# Editing a helical minibinder against a YPEB domain-containing protein

A valine on a strand of the target sat in the middle of the binding site, with an isoleucine on one side and a lysine on the other. The target was the peptidase propeptide and YPEB domain-containing protein from Rhodobacterales, possibly just one domain of it, and the binder was a 91-residue minibinder. All structures and binding effects described here were computed, and none was measured at the bench.

Target sequence: MTFNTLRVAALVTLLPVAVWASDYAKPGLTQETEAQIRTTLSAQGYDVRKIDDEDGLFEAYAMKDGKRHEIYLDADMNIVKIELDD

Starting binder sequence: SYEEMLKELLGLIDYIIENFPEVAEAAKEFKEVLEKEGPEAARPLYIKALAEMFKAAERLEKEDPEKAKRLTAAQSLFFEQYRALAKKAAQ

Structure prediction before any mutation:
């Protein structure tokens, strides 16, 4: 009873995949990186229309509250600049 | 011209170093590599400085919103001037 729930729930899903995926995100815009950016920004209310990469930054074009935003992210997906149109 | 753009960017960096201690170390590191090795070599430090300016402006928003606005404006100029210089250097 206790043996089953602790081993399955605690150990497997939290640790190795996230670390390794982070290491692989640095070479540029991949399908996984694009999906991560879309998920993160959608959770913040952005409707992401397009994602590009340029000069070592990811550049997301998104709508929020009827306004266009350009969101720049570094290779670790930290936001480094937000431009609001209008 | 490239030299006018470089002079303008270096002046902006000096302004950032003098007025925003929160990001001065990142700006100094960028300046050193930019002067010695050019804008492509400085690109990782440019990205680091952008991120530090963004975070510093967020932290300042509560305590000193006027300074936060000035830092955000300086960061926007830094973003635009570096991109223009790097594009010119690639021609």
């Amino acid at each position: 009873m206790t043996f089953n729930t602790l081993r399955v729930a605690a150990l497997v899903t939290l640790l190795p995949v996230a670390v390794w995926a982070s290491d692989y995100a640095k070479p540029g815009l991949t399908q996984e990186t694009e999906a991560q950016i879309r998920t993160t920004l959608s959770a913040q209310g952005y409707d992401v229309r397009k994602i590009d990469d340029e000069d070592g930054l990811f550049e997301a074009y998104a709508m929020k509250d009827g306004k266009r935003h350009e969101i720049y992210l570094d290779a670790d997906m930290n936001i480094v600049k937000i431009e609001l149109d209008d | 011209s490239y030299e006018e753009m470089l002079k303008e960017l270096l002046g902006l960096i000096d302004y950032i170093i003098e007025n925003f201690p929160e990001v001065a170390e990142a700006a100094k590191e960028f300046k050193e590599v930019l002067e010695k090795e050019g804008p492509e070599a400085a690109r990782p430090l440019y990205i680091k400085a952008l991120a530090e300016m963004f975070k510093a402006a967020e932290r300042l928003e509560k305590e000193d919103p006027e300074k936060a606005k000035r830092l955000t404006a300086a960061q926007s100029l830094f973003f635009e001037q570096y991109r223009a210089l790097a594009k010119k250097a690639a021609q």

That valine, target Val80, met Leu50, Ala51 and Phe54 from the binder's third helix, while its backbone formed a hydrogen bond with Gln75 from the fourth. The third helix also reached the target loop containing Asp55 and Gly56, and the fourth faced target Tyr72, Lys81 and Glu83. Each design made one edit to the best design so far and was compared with it.

## Design 1: Phe54Ile

Phe54Ile replaced an aromatic ring in the third helix that rested against target Ile79, Val80, Lys81 and Ile82. The prediction marked this as probably a far worse binder. The variant could not be placed on the target with confidence. Isoleucine is also hydrophobic, but its shorter, branched side chain may have been unable to cover the same stretch. Phe54 stayed.

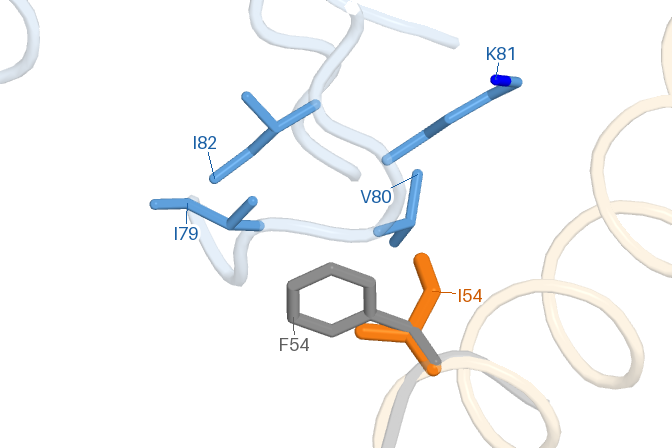
Phe54Ile is laid onto the earlier design's pose, with the old side chain in gray, the new one in orange, and target Ile79, Val80, Lys81 and Ile82 in blue. Throughout, dashed lines are the polar contacts of just the one model drawn; the text counts only contacts that most of the models share.

## Design 2: Phe54Trp

Phe54Trp enlarged the ring that lay along target Ile79 through Ile82. As far as predicted binding went, the edit was about neutral. Tryptophan touched the same residues, suggesting that either aromatic face could cover this surface and that the extra size added little. The starting design remained the best so far.

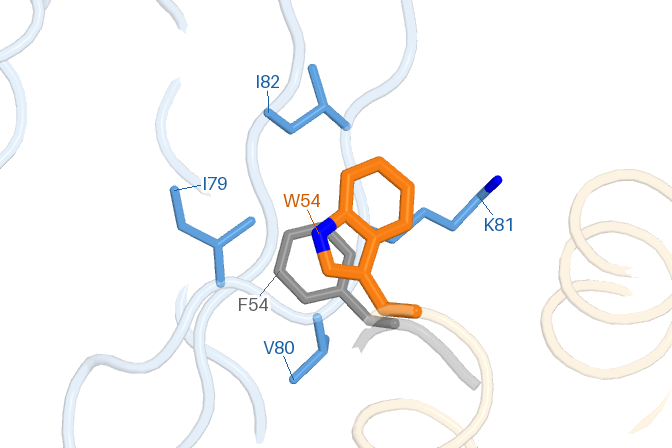
Phe54Trp is shown with target Ile79, Val80, Lys81 and Ile82.

## Design 3: Phe79Ser

In the fourth helix, Phe79Ser put a small polar group in place of a ring that leaned on target Tyr72 and Lys81. The edit seemed to diminish predicted affinity greatly. No reliable bound arrangement emerged. A phenyl ring can pack against both tyrosine and the hydrocarbon stem of lysine, and serine probably left that space unfilled. The edit was dropped.

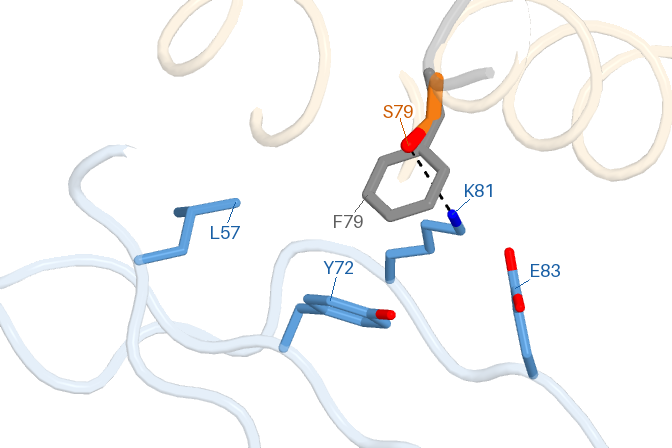
Phe79Ser is shown with target Leu57, Tyr72, Lys81 and Glu83.

## Design 4: Ile47Trp

Ile47Trp changed a third-helix residue that nestled against target Gly56 and Leu57. With this edit, modelled binding weakened sharply, and the binder's position became uncertain. Glycine has no side chain, so a partner can sit very close to its backbone, and there may have been too little room for tryptophan. Ile47 was kept.

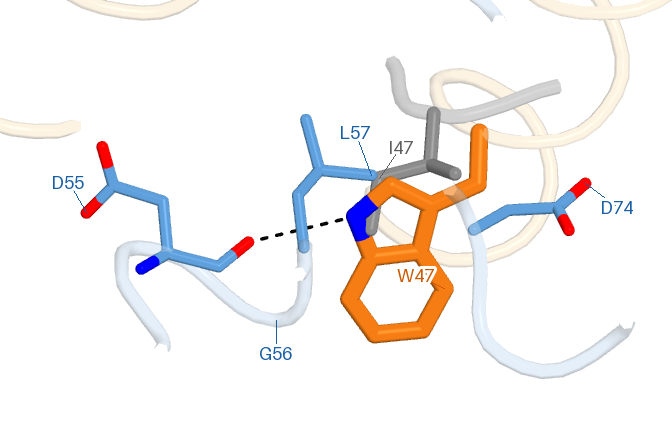
Ile47Trp is shown with target Asp55, Gly56, Leu57 and Asp74.

## Design 5: Leu50Met

Leu50Met gave the third helix a longer, unbranched side chain where leucine had touched target Val80. The computed verdict was a probably worse binder. Methionine kept the Val80 contact and also reached target Lys81, so the contacts alone did not explain the loss. Perhaps the flexible chain fitted less snugly than leucine, which was retained.

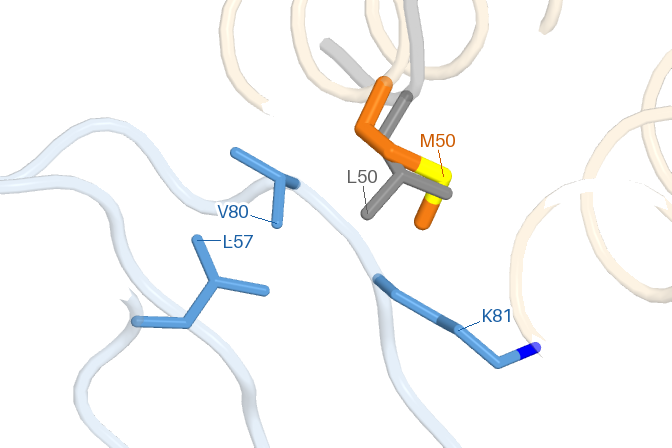
Leu50Met is shown with target Leu57, Val80 and Lys81.

## Design 6: Ile47Tyr

Ile47Tyr placed a phenol ring where isoleucine met target Gly56 and Leu57. For predicted binding to the target, the edit was detrimental, and it gave no trustworthy pose. The loss was smaller than with tryptophan, consistent with a tight spot that increasingly resisted larger rings. Isoleucine again stayed.

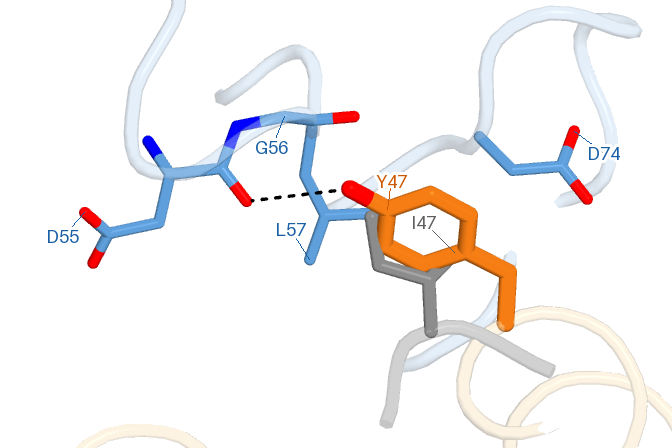
Ile47Tyr is shown with target Asp55, Gly56, Leu57 and Asp74.

## Design 7: Leu50Phe

Leu50Phe swapped the leucine facing target Val80 for a rigid aromatic ring. This appeared to cut computed affinity severely. The complex was too uncertain for new contacts to be read. Since methionine had also lost ground, the position probably depended on leucine's compact shape as well as its hydrophobicity. The edit was set aside.

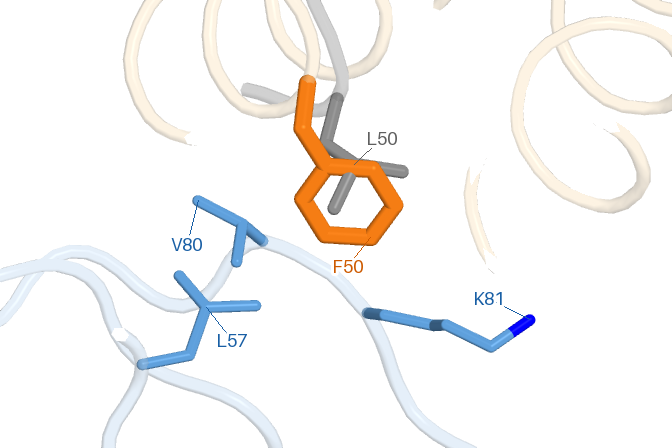
Leu50Phe is shown with target Leu57, Val80 and Lys81.

## Design 8: Phe54Asp

Phe54Asp exchanged the ring covering target Ile79 through Ile82 for a short acidic side chain. With aspartate there, predicted binding became far weaker, and no dependable pose was found. The edit likely removed broad nonpolar packing while introducing a charge that would be costly to bury. The starting design was still the best so far.

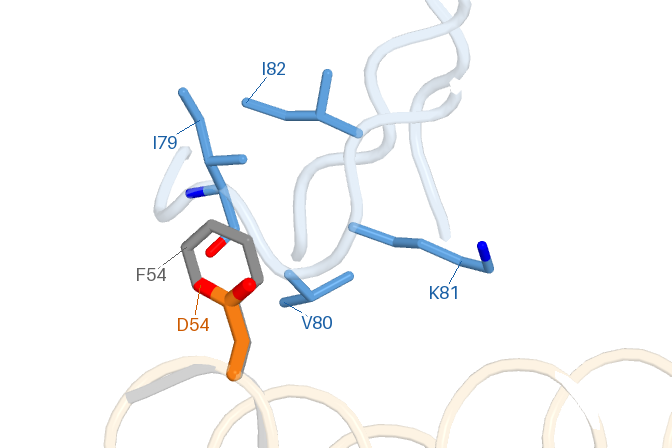
Phe54Asp is laid onto the earlier design's pose beside target Ile79, Val80, Lys81 and Ile82.

## Design 9: Tyr46Trp

Tyr46Trp enlarged a third-helix ring that only grazed target Leu57. The prediction read as probably a better binder. Tryptophan settled against both Leu57 and Asp55 of the target, its wider ring apparently closing a gap that tyrosine had left.

Elsewhere, binder Ala51 lost contact with target Val80, and binder Ser76 lost its hydrogen bond to target Lys81. The new packing presumably outweighed both. This became the best design so far, and Trp46 was carried forward.

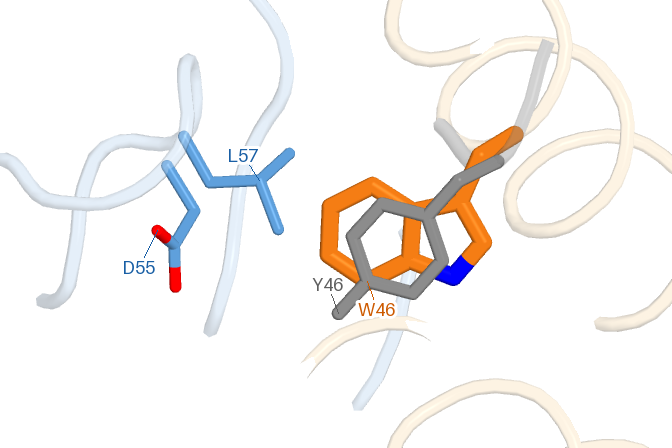
Tyr46Trp is shown with target Asp55 and Leu57.

## Design 10: Phe54Ile alongside Trp46

Phe54Ile again replaced the ring spanning target Ile79 through Ile82, this time in the binder carrying Trp46. In terms of expected binding, it was strongly detrimental. Here the contacts could be read: isoleucine touched Ile79 and Val80 but missed Lys81 and Ile82. That supported the idea that the position needed an aromatic ring's reach. Phe54 remained.

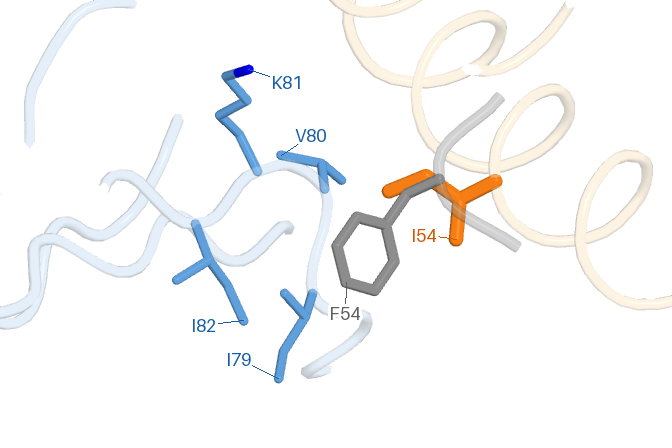
Phe54Ile is shown with target Ile79, Val80, Lys81 and Ile82.

## Design 11: Glu80His

Glu80His removed a negative charge in the fourth helix that lay close to another, target Glu83. The edit seemed to enhance modelled affinity. Histidine only brushed target Lys81 and Glu83, while binder Ala51 regained its contact with target Val80. With so little direct contact from the mostly neutral histidine, relief of charge repulsion was a likely explanation. His80 joined Trp46 in the best design so far.

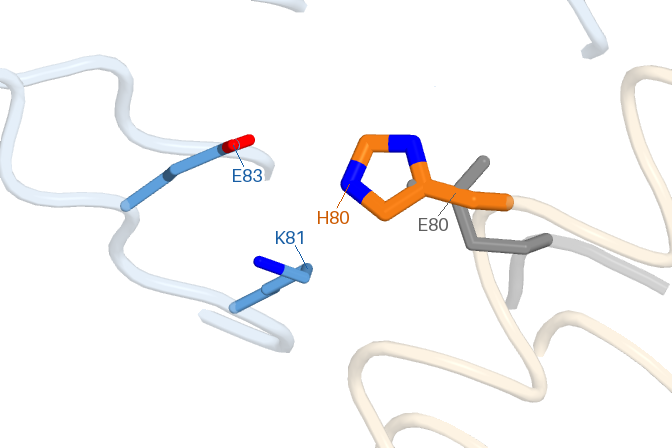
Glu80His is shown with target Lys81 and Glu83.

## Design 12: Arg43Tyr

Arg43Tyr replaced a positively charged third-helix residue that lay against target Asp55. With tyrosine in its place, computed binding fell steeply. The new side chain formed hydrogen bonds to the backbone of target Asp55 and Gly56, but binder Trp46, Ile47 and Ala51 lost their respective contacts with target Asp55, Gly56 and Val80. The new bonds probably could not repay the disturbed packing and the loss of a positive charge beside an acidic loop. Arg43 was kept.

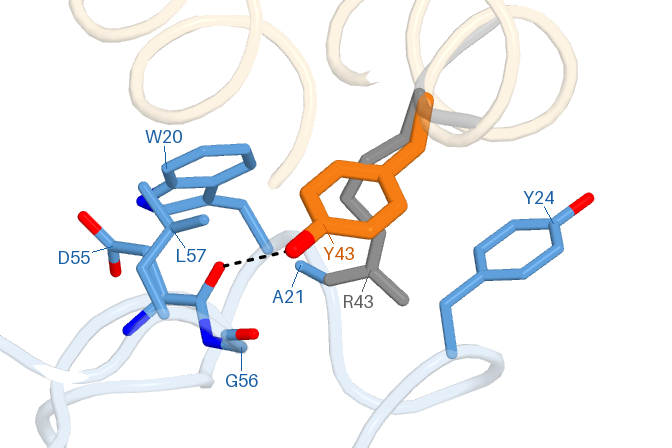
Arg43Tyr is shown with the old binder laid onto the new pose, beside target Trp20, Ala21, Tyr24, Asp55, Gly56 and Leu57.

## Design 13: Ala51Tyr

Ala51Tyr put a large ring in the third helix where a methyl group had touched target Val80. By prediction, this was probably a better binder. Tyrosine held on to Val80 and extended to Asn78 in the adjoining target loop, suggesting that alanine had left usable surface uncovered. The best design so far now carried Trp46, Tyr51 and His80.

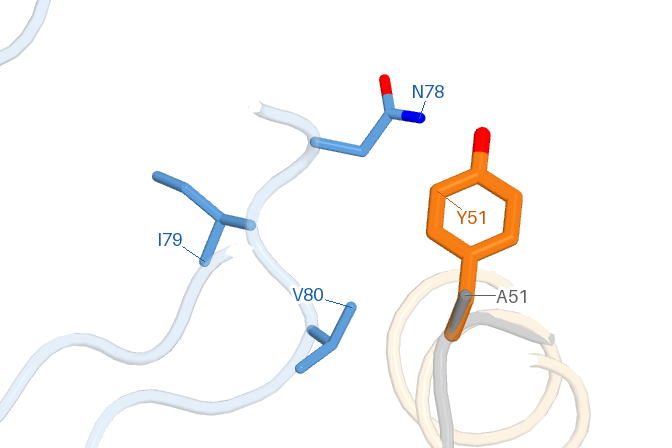
Ala51Tyr is shown with target Asn78, Ile79 and Val80.

## Design 14: Arg43Pro

Arg43Pro substituted proline for the arginine resting on target Asp55. As far as modelled binding went, the edit was highly detrimental. Proline made no consistent contact with the target, and a new hydrogen bond from binder His80 to target Glu83 did not compensate. As with tyrosine, losing arginine's charge probably mattered, and proline may also have strained the helix. The edit was not kept.

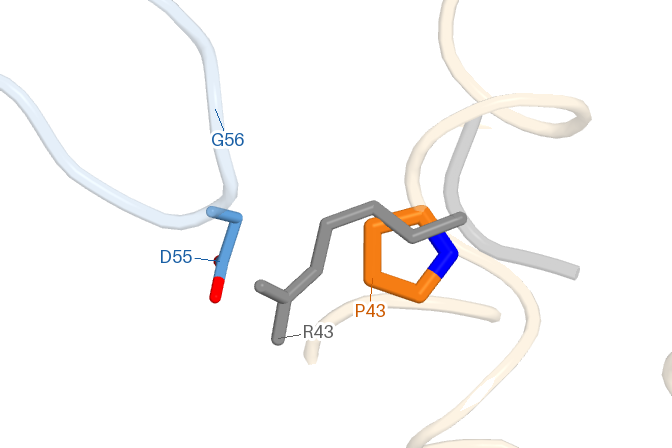
Arg43Pro is shown with target Asp55 and Gly56.

## Design 15: Phe79Trp

Phe79Trp widened the fourth-helix ring that sat against target Tyr72 and Lys81. It seemed to reduce expected affinity greatly. Tryptophan kept both contacts and added target Leu57, so the contacts offered no clear explanation. Because the smaller serine had also fared badly, the space may have been closely matched to phenylalanine, which stayed.

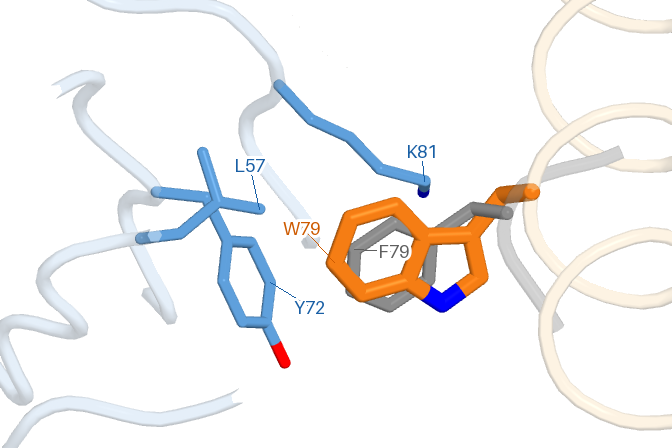
Phe79Trp is shown with target Leu57, Tyr72 and Lys81.

## Design 16: His80Arg

His80Arg introduced a positive charge where the binder's histidine lightly touched target Glu83. With this edit, predicted binding held roughly steady. Arginine formed no lasting target contact, despite the opposite charge nearby. This suggested that the earlier gain came from removing glutamate more than from any particular replacement. His80 was retained.

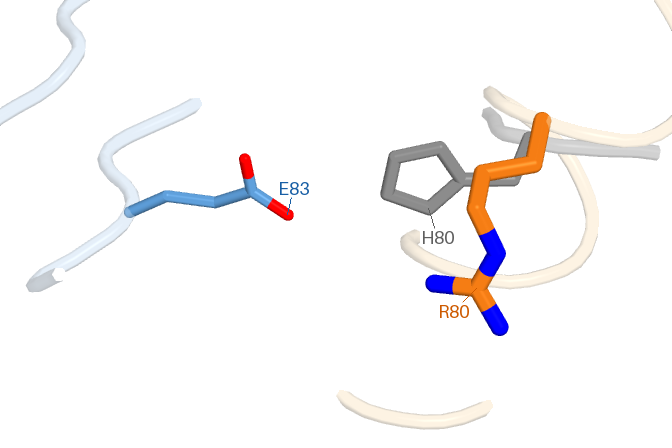
His80Arg is shown with target Glu83.

## The design with Tyr46Trp, Ala51Tyr and Glu80His

Design 13 was the best overall and was predicted to bind far better than the start.

Final binder sequence: SYEEMLKELLGLIDYIIENFPEVAEAAKEFKEVLEKEGPEAARPLWIKALYEMFKAAERLEKEDPEKAKRLTAAQSLFFHQYRALAKKAAQ

Its interface was modelled with confidence. Besides the packing described above, binder Gln75 kept its hydrogen bond to the backbone of target Val80 and lay against target Lys81. Binder Arg83, which was never edited, formed salt bridges with target Glu54 and Asp55.

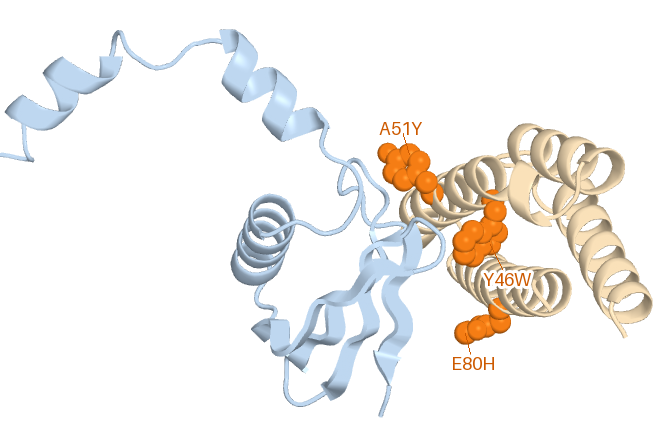
The whole final complex is shown with the target in pale blue, the binder in pale orange, and the side chains changed by Tyr46Trp, Ala51Tyr and Glu80His as orange spheres.

## What this target wanted from a binder

The predictions favored a closely fitted hydrophobic core. On the binder, that meant phenylalanine or tryptophan at position 54 across target Ile79 through Ile82, leucine at 50 against Val80, isoleucine at 47 against Gly56 and Leu57, and phenylalanine at 79 against Tyr72 and Lys81. Larger rings were favored where there appeared to be room: tryptophan at 46, reaching target Asp55 and Leu57, and tyrosine at 51, reaching target Asn78.

Near the target's acidic residues, the predictions favored keeping binder Arg43 and using histidine or arginine at binder position 80. They argued against glutamate at 80, tyrosine or proline at 43, aromatic rings at 47 or 50, methionine at 50, smaller nonaromatic residues at 54, and either serine or tryptophan at 79.